Side-chain changes in a minibinder against ribosomal RNA small subunit methyltransferase G

Our starting design was a 90-residue minibinder, modelled with one strand paired along a strand of its target, ribosomal RNA small subunit methyltransferase G from Deferribacterales, and with its helices resting on the surrounding surface. All the structures and binding effects here were computed rather than measured, so they may be mistaken.

The target sequence was: MDLNKWISVDTTIENKLHIIYEKHMNSVHNLTSIKDKEEFFVKHYLDSIYIFNIYDFQFKTVMDVGSGGGFPGVVIALFYPESTVYLVESIRKKCDFLVELVRDVQLKNVEVINSRVENLKEPSCDLIVSRGVGKIKNILNWTTGVSRETSCWLFYKGENVFEEIKDANKLLKKKNMRFENVRVENPFKRTYTIINYI

The starting binder was: MARELTDDELLRLLDRLLRIFFPEAAPPDPDADRPLADGRAEEILDEAEGLAKEERAWLDRGDYVIFSYDLQDLRRHRPPVVVFIRDRRR

In silico complex, binder last:
């Protein structure tokens, strides 16, 4: 797939994206079931970064909660080298993979944190991102200690976001937060849920 | 001063708005279409129905739609905001 149809990718970024792909394909840990290169690029790379062309996020620091194989966090770090990205993952073996990945790709703006996010009191981040980890309500509660009054949350959701939004509404009212939902159906299907303080 | 929605009216308005914009994900509810007692809330729902129909056309073209709300605004009869953004890279 030619990512330049959808996002701007220079040769340096493209080369690092291929290194990330090869690292995942050669991993003894089954961190992704996606083996097709084109599908991997869409579902991990394009999916991670596409919203940044649509929504104007203001950030210097990013926390990827439950980073897993490193998505969306490593892609954000690659496209925003002036940012600092924290990959938070509670499973030690996944953290070991992330450390090796960050080293192999030479991502100088990434720190891997082996912890449950609810146990962190630092760093405070401008942008808190999560894909496939849990319900919106739970992530909002777990990340209180690493958020600011200016923090923004970005959730990578699917078609079943309705129930999560309803469950979160009482919390959004209590915390005085705004919900925004960005739907994309081309070139892939994704619902991005963005939550800010009012 | 204009009357604000009660908590019960607000939650019903929000549930109906979410059903309009996320129809595929909405669980069955036999009371979902029961009219609200508040005429201004019903006007918000009528407008939302039209916007949701327009949203489908934008998404089919590969464009983007942002749906946002603030519960305090909804309580005061301020409708959700829907923004349509054209993808110019196509």
């Amino acid at each position: 797939m030619d990512l330049n149809k959808w996002i701007s990718v220079d040769t340096t970024i493209e080369n690092k994206l291929h290194i990330i792909y090869e690292k995942h394909m050669n991993s003894v840990h089954n961190l992704t079931s996606i083996k097709d290169k084109e599908e991997f690029f869409v579902k991990h790379y394009l999916d991670s970064i596409y919203i940044f062309n649509i929504y104007d996020f203001q950030f210097k620091t990013v926390m990827d909660v439950g980073s897993g194989g490193g998505f969306p966090g490593v892609v954000i770090a690659l496209f925003y080298p002036e940012s600092t990205v924290y990959l938070v993952e509670s499973i030690r073996k996944k953290c070991d993979f992330l450390v090796e990945l960050v080293r192999d790709v030479q991502l100088k703006n990434v720190e891997v944190i082996n912890s449950r996010v609810e146990n962190l009191k630092e760093p405070s981040c401008d942008l808190i991102v999560s894909r496939g980890v849990g319900k919106i309500k739970n992530i909002l509660n777990w990340t209180t200690g690493v958020s600011r009054e200016t923090s923004c949350w970005l959730f990578y959701k699917g078609e079943n976001v309705f129930e999560e939004i309803k469950d979160a509404n009482k919390l959004l009212k209590k915390k005085n937060m705004r919900f925004e939902n960005v739907r994309v159906e081309n070139p892939f299907k994704r619902t991005y849920t963005i939550i800010n303080y009012i | 001063m204009a009357r604000e929605l009660t908590d019960d009216e607000l939650l019903r308005l929000l549930d109906r708005l979410l059903r309009i914009f996320f129809p595929e994900a909405a669980p069955p509810d036999p009371d979902a279409d029961r009219p609200l007692a508040d005429g201004r809330a019903e006007e918000i729902l009528d407008e939302a129905e039209g916007l949701a129909k327009e949203e489908r056309a934008w998404l089919d073209r590969g464009d983007y739609v942002i749906f946002s709300y603030d519960l305090q605004d909804l309580r005061r009869h301020r409708p959700p905001v829907v923004v349509f953004i054209r993808d110019r890279r196509r």

In the binder's first strand, Val65, Phe67 and Tyr69 made backbone hydrogen bonds with the target's Arg183, Asn181 and Phe179. Its first helix set Leu18 against the target's Phe162, Ile165 and Lys166, while its second brought Glu55, Arg56 and Leu59 to the target's Arg183 and Glu185. Its tail reached the target's Trp6 and Tyr50. Each candidate was made from the best design so far, which I will call the template, and compared with it.

According to the prediction, L11D/Y64A/D87P made the binder far better at holding the target. Leu11 had had no lasting partner, whereas Asp11 formed a salt bridge with the target's Lys173. Ala64 still touched the target's Ile54, and Pro87 traded a hydrogen bond to the target's Tyr50 for packing against both Tyr50 and Ile54. The tail also gained hydrogen bonds to the backbone of the target's Asn53 and Asn4. A new charge pair and a stiffer tail may both have helped, though the credit could not be divided. This candidate became the template.

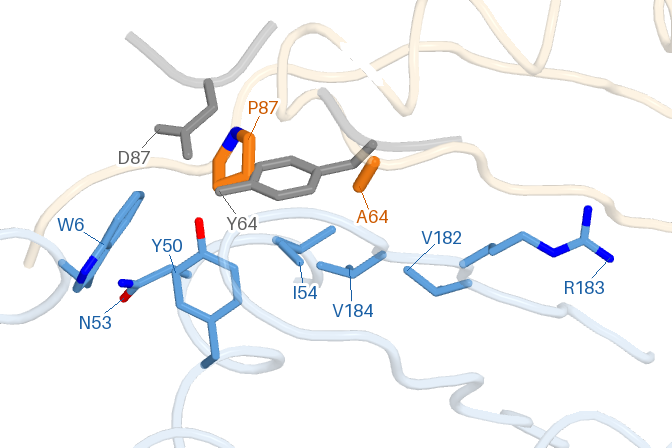
Y64A and D87P near the target's Tyr50, Ile54 and Val182, with old side chains in gray, new ones in orange and target residues in blue. Only one of the repeated predictions is pictured each time, with dashes for its possible hydrogen bonds; some don't hold up in repeat predictions, and the text doesn't count them.

Under D63L/R88Y, predicted binding was essentially unaffected. The binder's residue 63 only grazed the target's Arg183, as aspartate or as leucine. Tyr88 added some packing on the target's Asn53 and kept the hydrogen bonds Arg88 had made there. Those came from the backbone, which may be why the side chain could be swapped. The template stayed.

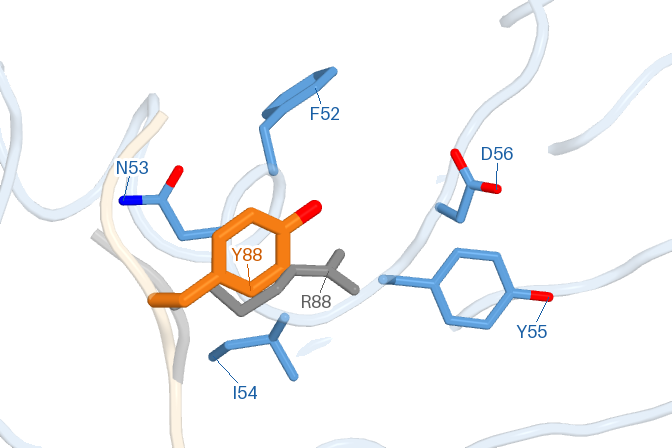
R88Y beside the target's Phe52, Asn53 and Ile54.

The D60A variant was predicted to bind about as tightly as the template. Asp60 had sat near the target's Glu185, a like charge, while Ala60 just brushed the target's Asn186, and the binder's Ala25 picked up the target's Asn160. You might expect that removing a repulsion would help, but this one apparently cost little. The change was not kept.

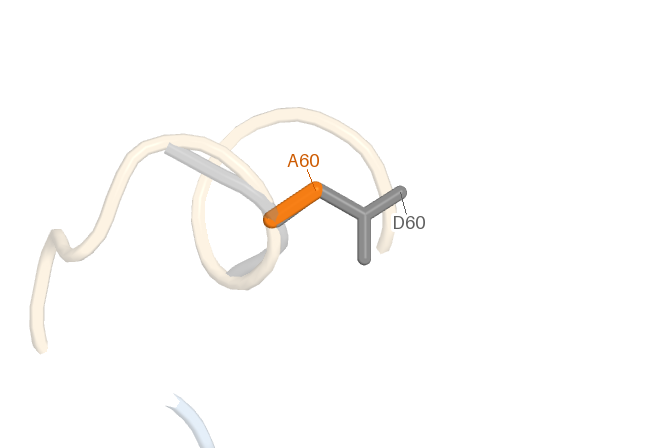
D60A, with no target residue near enough to be drawn.

The L18Y/L59N/L71V variant showed greatly reduced binding in the prediction. It could not be placed reliably on the target, so we have only the old contacts to reason from. All three leucines had been packed against it: Leu18 on Phe162, Ile165 and Lys166, Leu59 on Arg183 and Glu185, and Leu71 on Leu172 and Lys173. A bulkier, a more polar or a shorter replacement could each have spoiled the fit, and all were dropped.

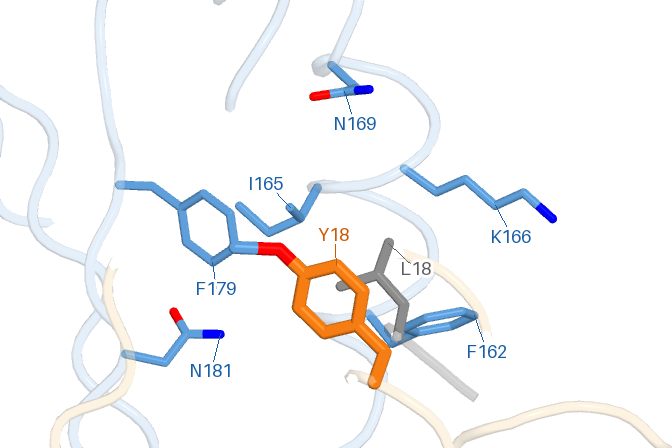
L18Y among the target's Phe162, Ile165, Lys166 and Phe179.

By the calculation, S68H/R90Y left the binder far worse at holding the target. His68 still lay against the target's Glu180 but lacked serine's hydrogen bond to it. Tyr90 rested on the target's Ile7 and Ser8, giving up the bonds Arg90 had made to the target's Ser8 and Phe52. The binder's Phe67, Leu71 and Arg88 lost contacts too, suggesting a wider shift that either change might have caused. Neither was carried forward.

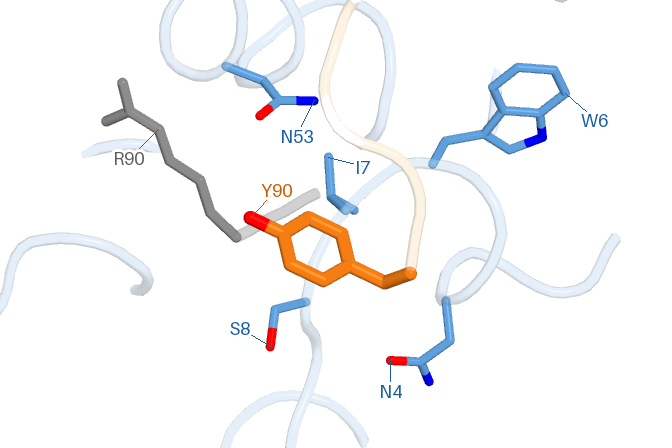
R90Y near the target's Ile7, Ser8 and Asn53, with the old binder overlaid on the new pose.

With L14H/L18I/S68I, computed binding was much worse, and no trustworthy arrangement of the complex emerged. In the template, Leu14 had touched the target's Asn169, Leu18 had covered the patch around the target's Ile165, and Ser68 had bonded to the target's Glu180. Histidine is more polar than leucine, while isoleucine branches close to the backbone and has no hydroxyl to replace serine's. Any of these might have mattered, and the template stood.

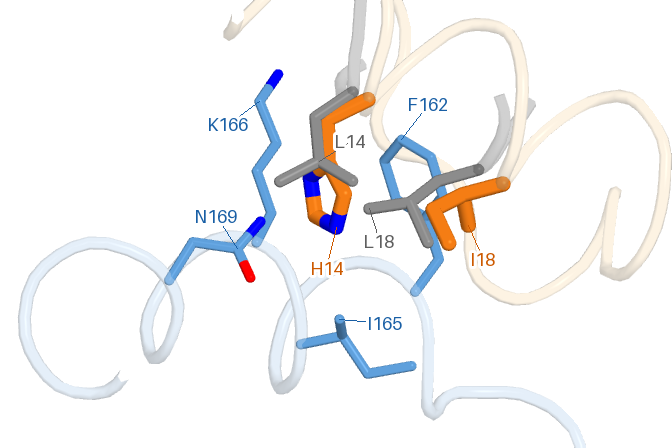
L18I and L14H by the target's Phe162, Ile165, Lys166 and Asn169, with the variant overlaid on the earlier design's pose.

The F67I complex was predicted to hold together more tightly than the template's. Ile67 kept the backbone bond to the target's Asn181 but gave up the ring's contact with the target's Phe179, against which the binder's Leu14 now packed. Asp11 gained a hydrogen bond to the target's Asn169, and the binder's Phe22 exchanged the target's Phe162 for Thr191. Isoleucine suits a strand, and its smaller size may have let the first helix settle differently. This became the new template.

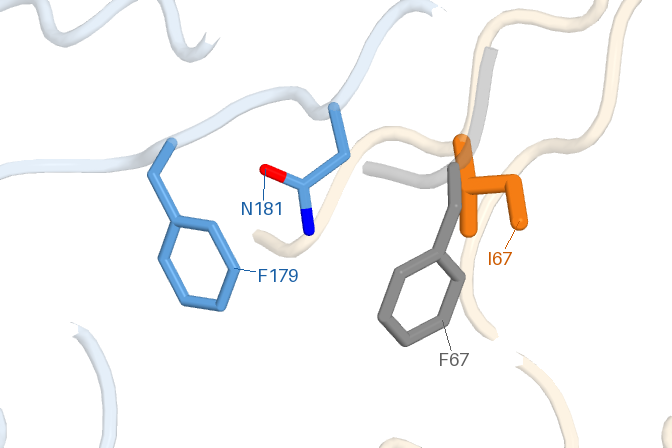
F67I opposite the target's Phe179 and Asn181.

The I20P/R56E variant showed a large fall in predicted binding, and its position on the target was uncertain. Ile20 had made no regular contact, but proline there could have broken the first helix. Arg56 had formed a salt bridge with the target's Glu185, which a glutamate would tend to repel. The two effects could not be separated, and the candidate was set aside.

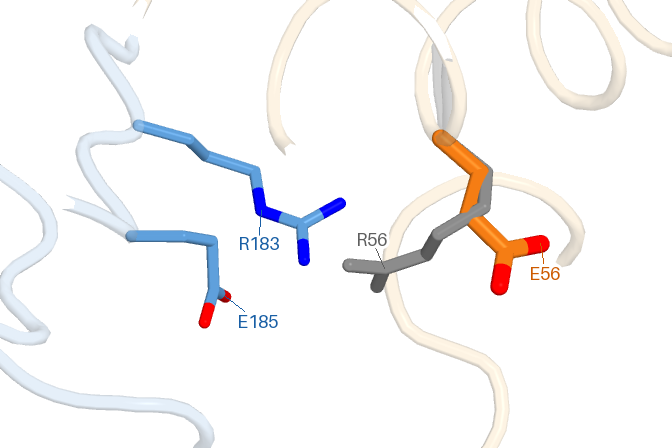
R56E near the target's Arg183 and Glu185.

According to the model, D15G/E55D/L59P made the binder much poorer at holding the target. Gly15 lost the salt bridge to the target's Lys166, and Pro59 lost leucine's packing on the target's Arg183 and Glu185, although Asp55 still paired with that arginine. The binder's Arg56 lost its salt bridge too, and new contacts from its Asp63 and Ala64 evidently did not compensate. Glycine and proline both tend to destabilize helices, which may have contributed. The template was retained.

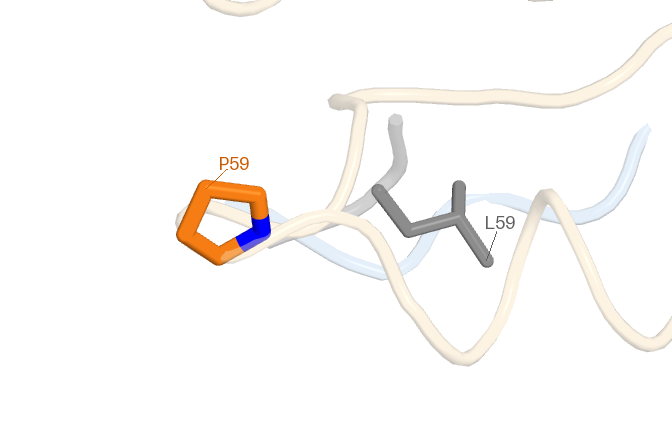
L59P, with the old binder overlaid on the new pose and no target residue close enough to draw.

Under L59R alone, predicted binding was worse. Arg59 still lay against the target's Glu185, but where leucine had packed on the target's Arg183, it brought a second positive charge. The binder's Arg56 also lost its bridge to Glu185, though Gln72 gained a hydrogen bond to the target's Asn176. This spot seemed to prefer an uncharged side chain lying along the target's charged ones, and Leu59 stayed.

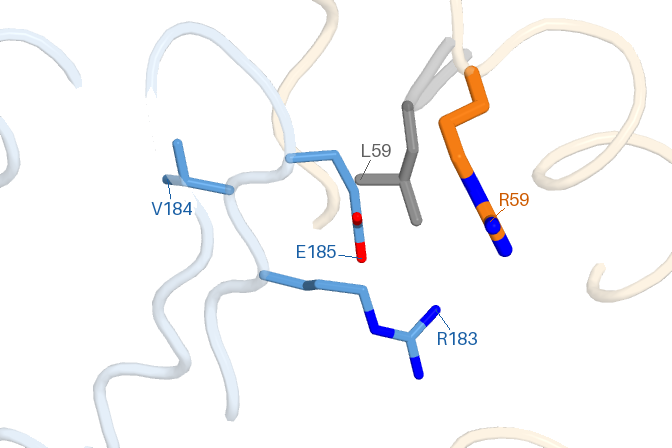
L59R against the target's Arg183, Val184 and Glu185.

The P27R/E55L/I67F variant was expected to bind far less tightly than the template. Arg27 exchanged proline's packing on the target's Phe162 for a salt bridge with the neighboring Glu163. Leu55 could not keep glutamate's bridge to the target's Arg183. Phe67 preserved the strand's backbone bond but reversed a change that had been favorable alone, so it probably bore some of the cost. None of these was kept.

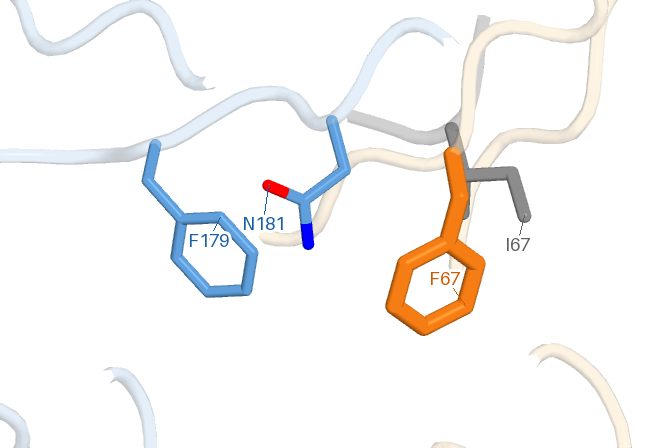
I67F opposite the target's Phe179 and Asn181.

The R56A/R90F variant showed roughly unchanged binding in the calculation. Ala56 shed both an attraction to the target's Glu185 and a repulsion from its Arg183. Arg90 had only skimmed the surface in this template, whereas Phe90 nestled against the target's Ile7, Ile49, Phe52 and Asn53, and the binder's Arg88 gained contacts nearby. The changes may have cancelled out, or each may have mattered little. The template remained.

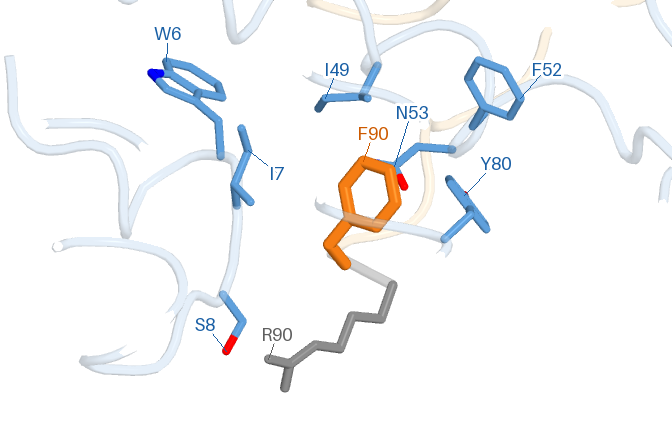
R90F among the target's Ile7, Ile49, Phe52 and Asn53.

In the prediction, D15P/F22G/R90F left the binder far less able to hold the target, with no dependable placement. Proline removed the aspartate that had paired with the target's Lys166 and may have kinked the first helix. Glycine removed a ring that had touched the target's Val161, Asn181, Arg183 and Thr191. Since Phe90 had just been tolerated in other company, these two were the likelier causes. The candidate was discarded.

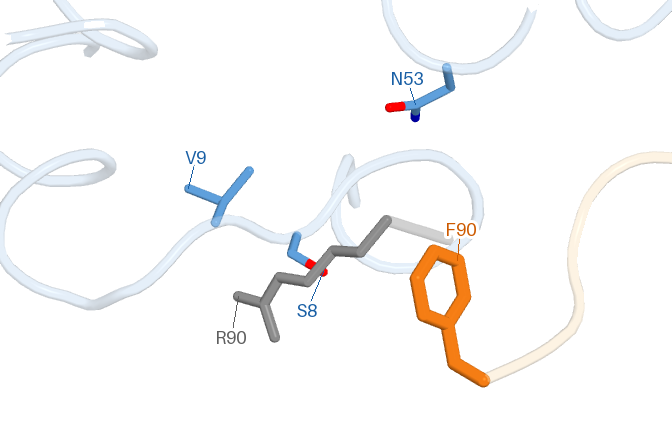
R90F near the target's Ser8, Val9 and Asn53, with the variant overlaid on the earlier design's pose.

With V65Q/I85L/R90Q, modelled binding was weaker. Gln65 kept the backbone bond to the target's Arg183, but Leu85 largely lost isoleucine's contact with the target's Ile54, and the binder's Phe22 came away from Arg183. Gln90, meanwhile, gained hydrogen bonds to the target's Ser8 and Asn53. Valine and isoleucine both favor strands, so replacing them may have cost more than the tail gained. The template did not change.

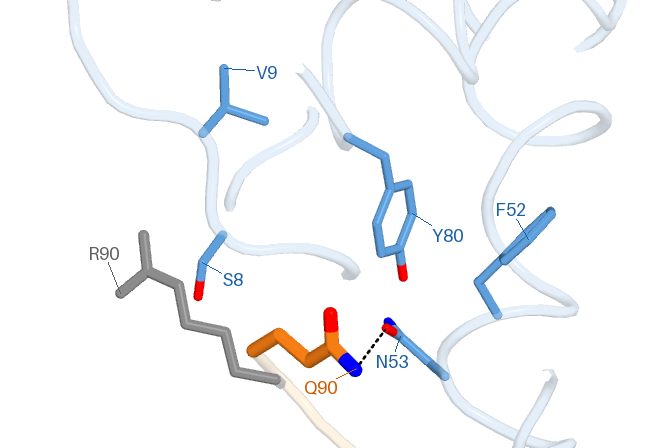
R90Q near the target's Ser8, Phe52, Asn53 and Tyr80.

The D15W/E55D complex was predicted to be far weaker than the template's, and its geometry was too uncertain to read. Tryptophan put a bulky neutral ring where Asp15 had paired with the target's Lys166, and aspartate shortened the acid facing the target's Arg183. Asp55 had managed that bridge in an earlier candidate, which pointed tentatively to Trp15. Both changes were dropped.

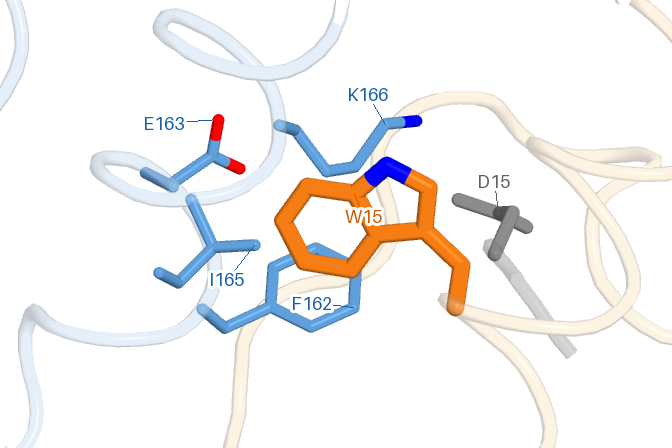
D15W by the target's Phe162, Glu163 and Lys166, with the variant overlaid on the earlier design's pose.

The F22I/D63G variant showed improved predicted binding. Ile22 kept contact with the target's Arg183 and reached its Phe162, while leaving its Val161, Asn181 and Thr191. Gly63, like the aspartate before it, hardly met the target. Elsewhere, the binder's Ile66 and Gln72 gained contacts with the target's Glu180 and Asn176, respectively. Isoleucine may have fitted better, or glycine may have eased the loop leading into the strand, but the contacts did not settle which. Both changes were kept.

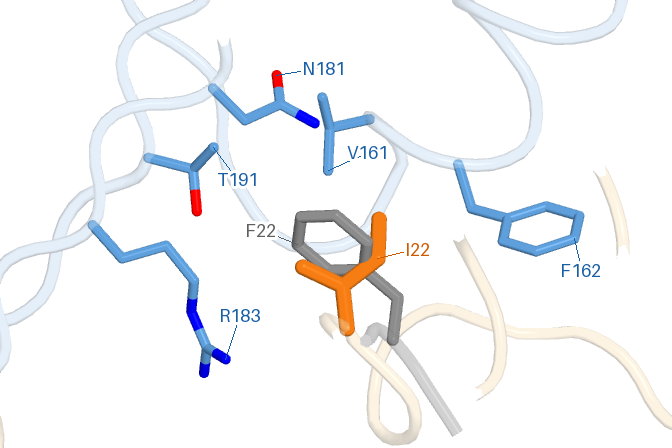
F22I among the target's Val161, Phe162, Asn181, Arg183 and Thr191.

That candidate was the best overall. It carried L11D/F22I/D63G/Y64A/F67I/D87P and was predicted to bind far better than the start, through a confidently modelled interface.

Its sequence was: MARELTDDELDRLLDRLLRIFIPEAAPPDPDADRPLADGRAEEILDEAEGLAKEERAWLDRGGAVIISYDLQDLRRHRPPVVVFIRPRRR

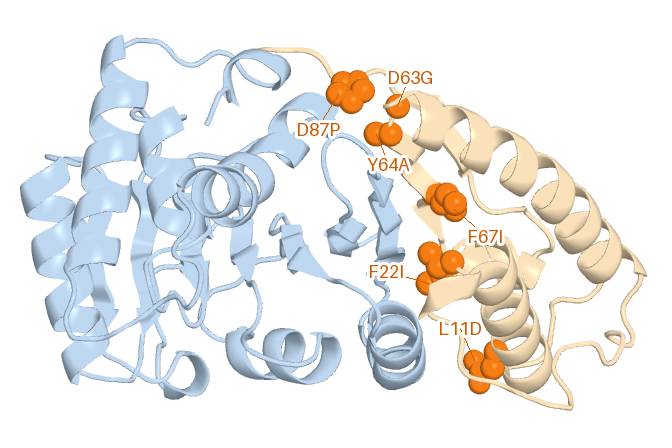
The whole final complex, with the target in pale blue, the binder in pale orange and the side chains that differ from the start as orange spheres.

So what did this target want? The predictions favored a binder strand paired through positions 65, 67 and 69 with the target's Arg183, Asn181 and Phe179, with isoleucine preferred to phenylalanine at 67 and a serine at 68 bonding to the target's Glu180. On the first helix, they favored acids at 11 and 15 facing the target's Lys173 and Lys166. Leucines at 14 and 18, with isoleucine at 22 just beyond, covered the target's hydrophobic Phe162, Ile165 and Phe179. The favored designs also met the target's Arg183 with an acid at 55 and leucine at 59, and its Ile54 with compact nonpolar residues at 64, 85 and 87. Most of these preferences came from grouped changes, with those at 59 and 67 tested alone.

The predictions left some freedom at binder positions 60, 63 and 88, and extra tail contacts were no guarantee of a gain. They went against a positive charge at 59, and against candidates that put proline or glycine into the contacting helices, reshaped Leu18, or removed the acids facing the target's Lys166 and Arg183.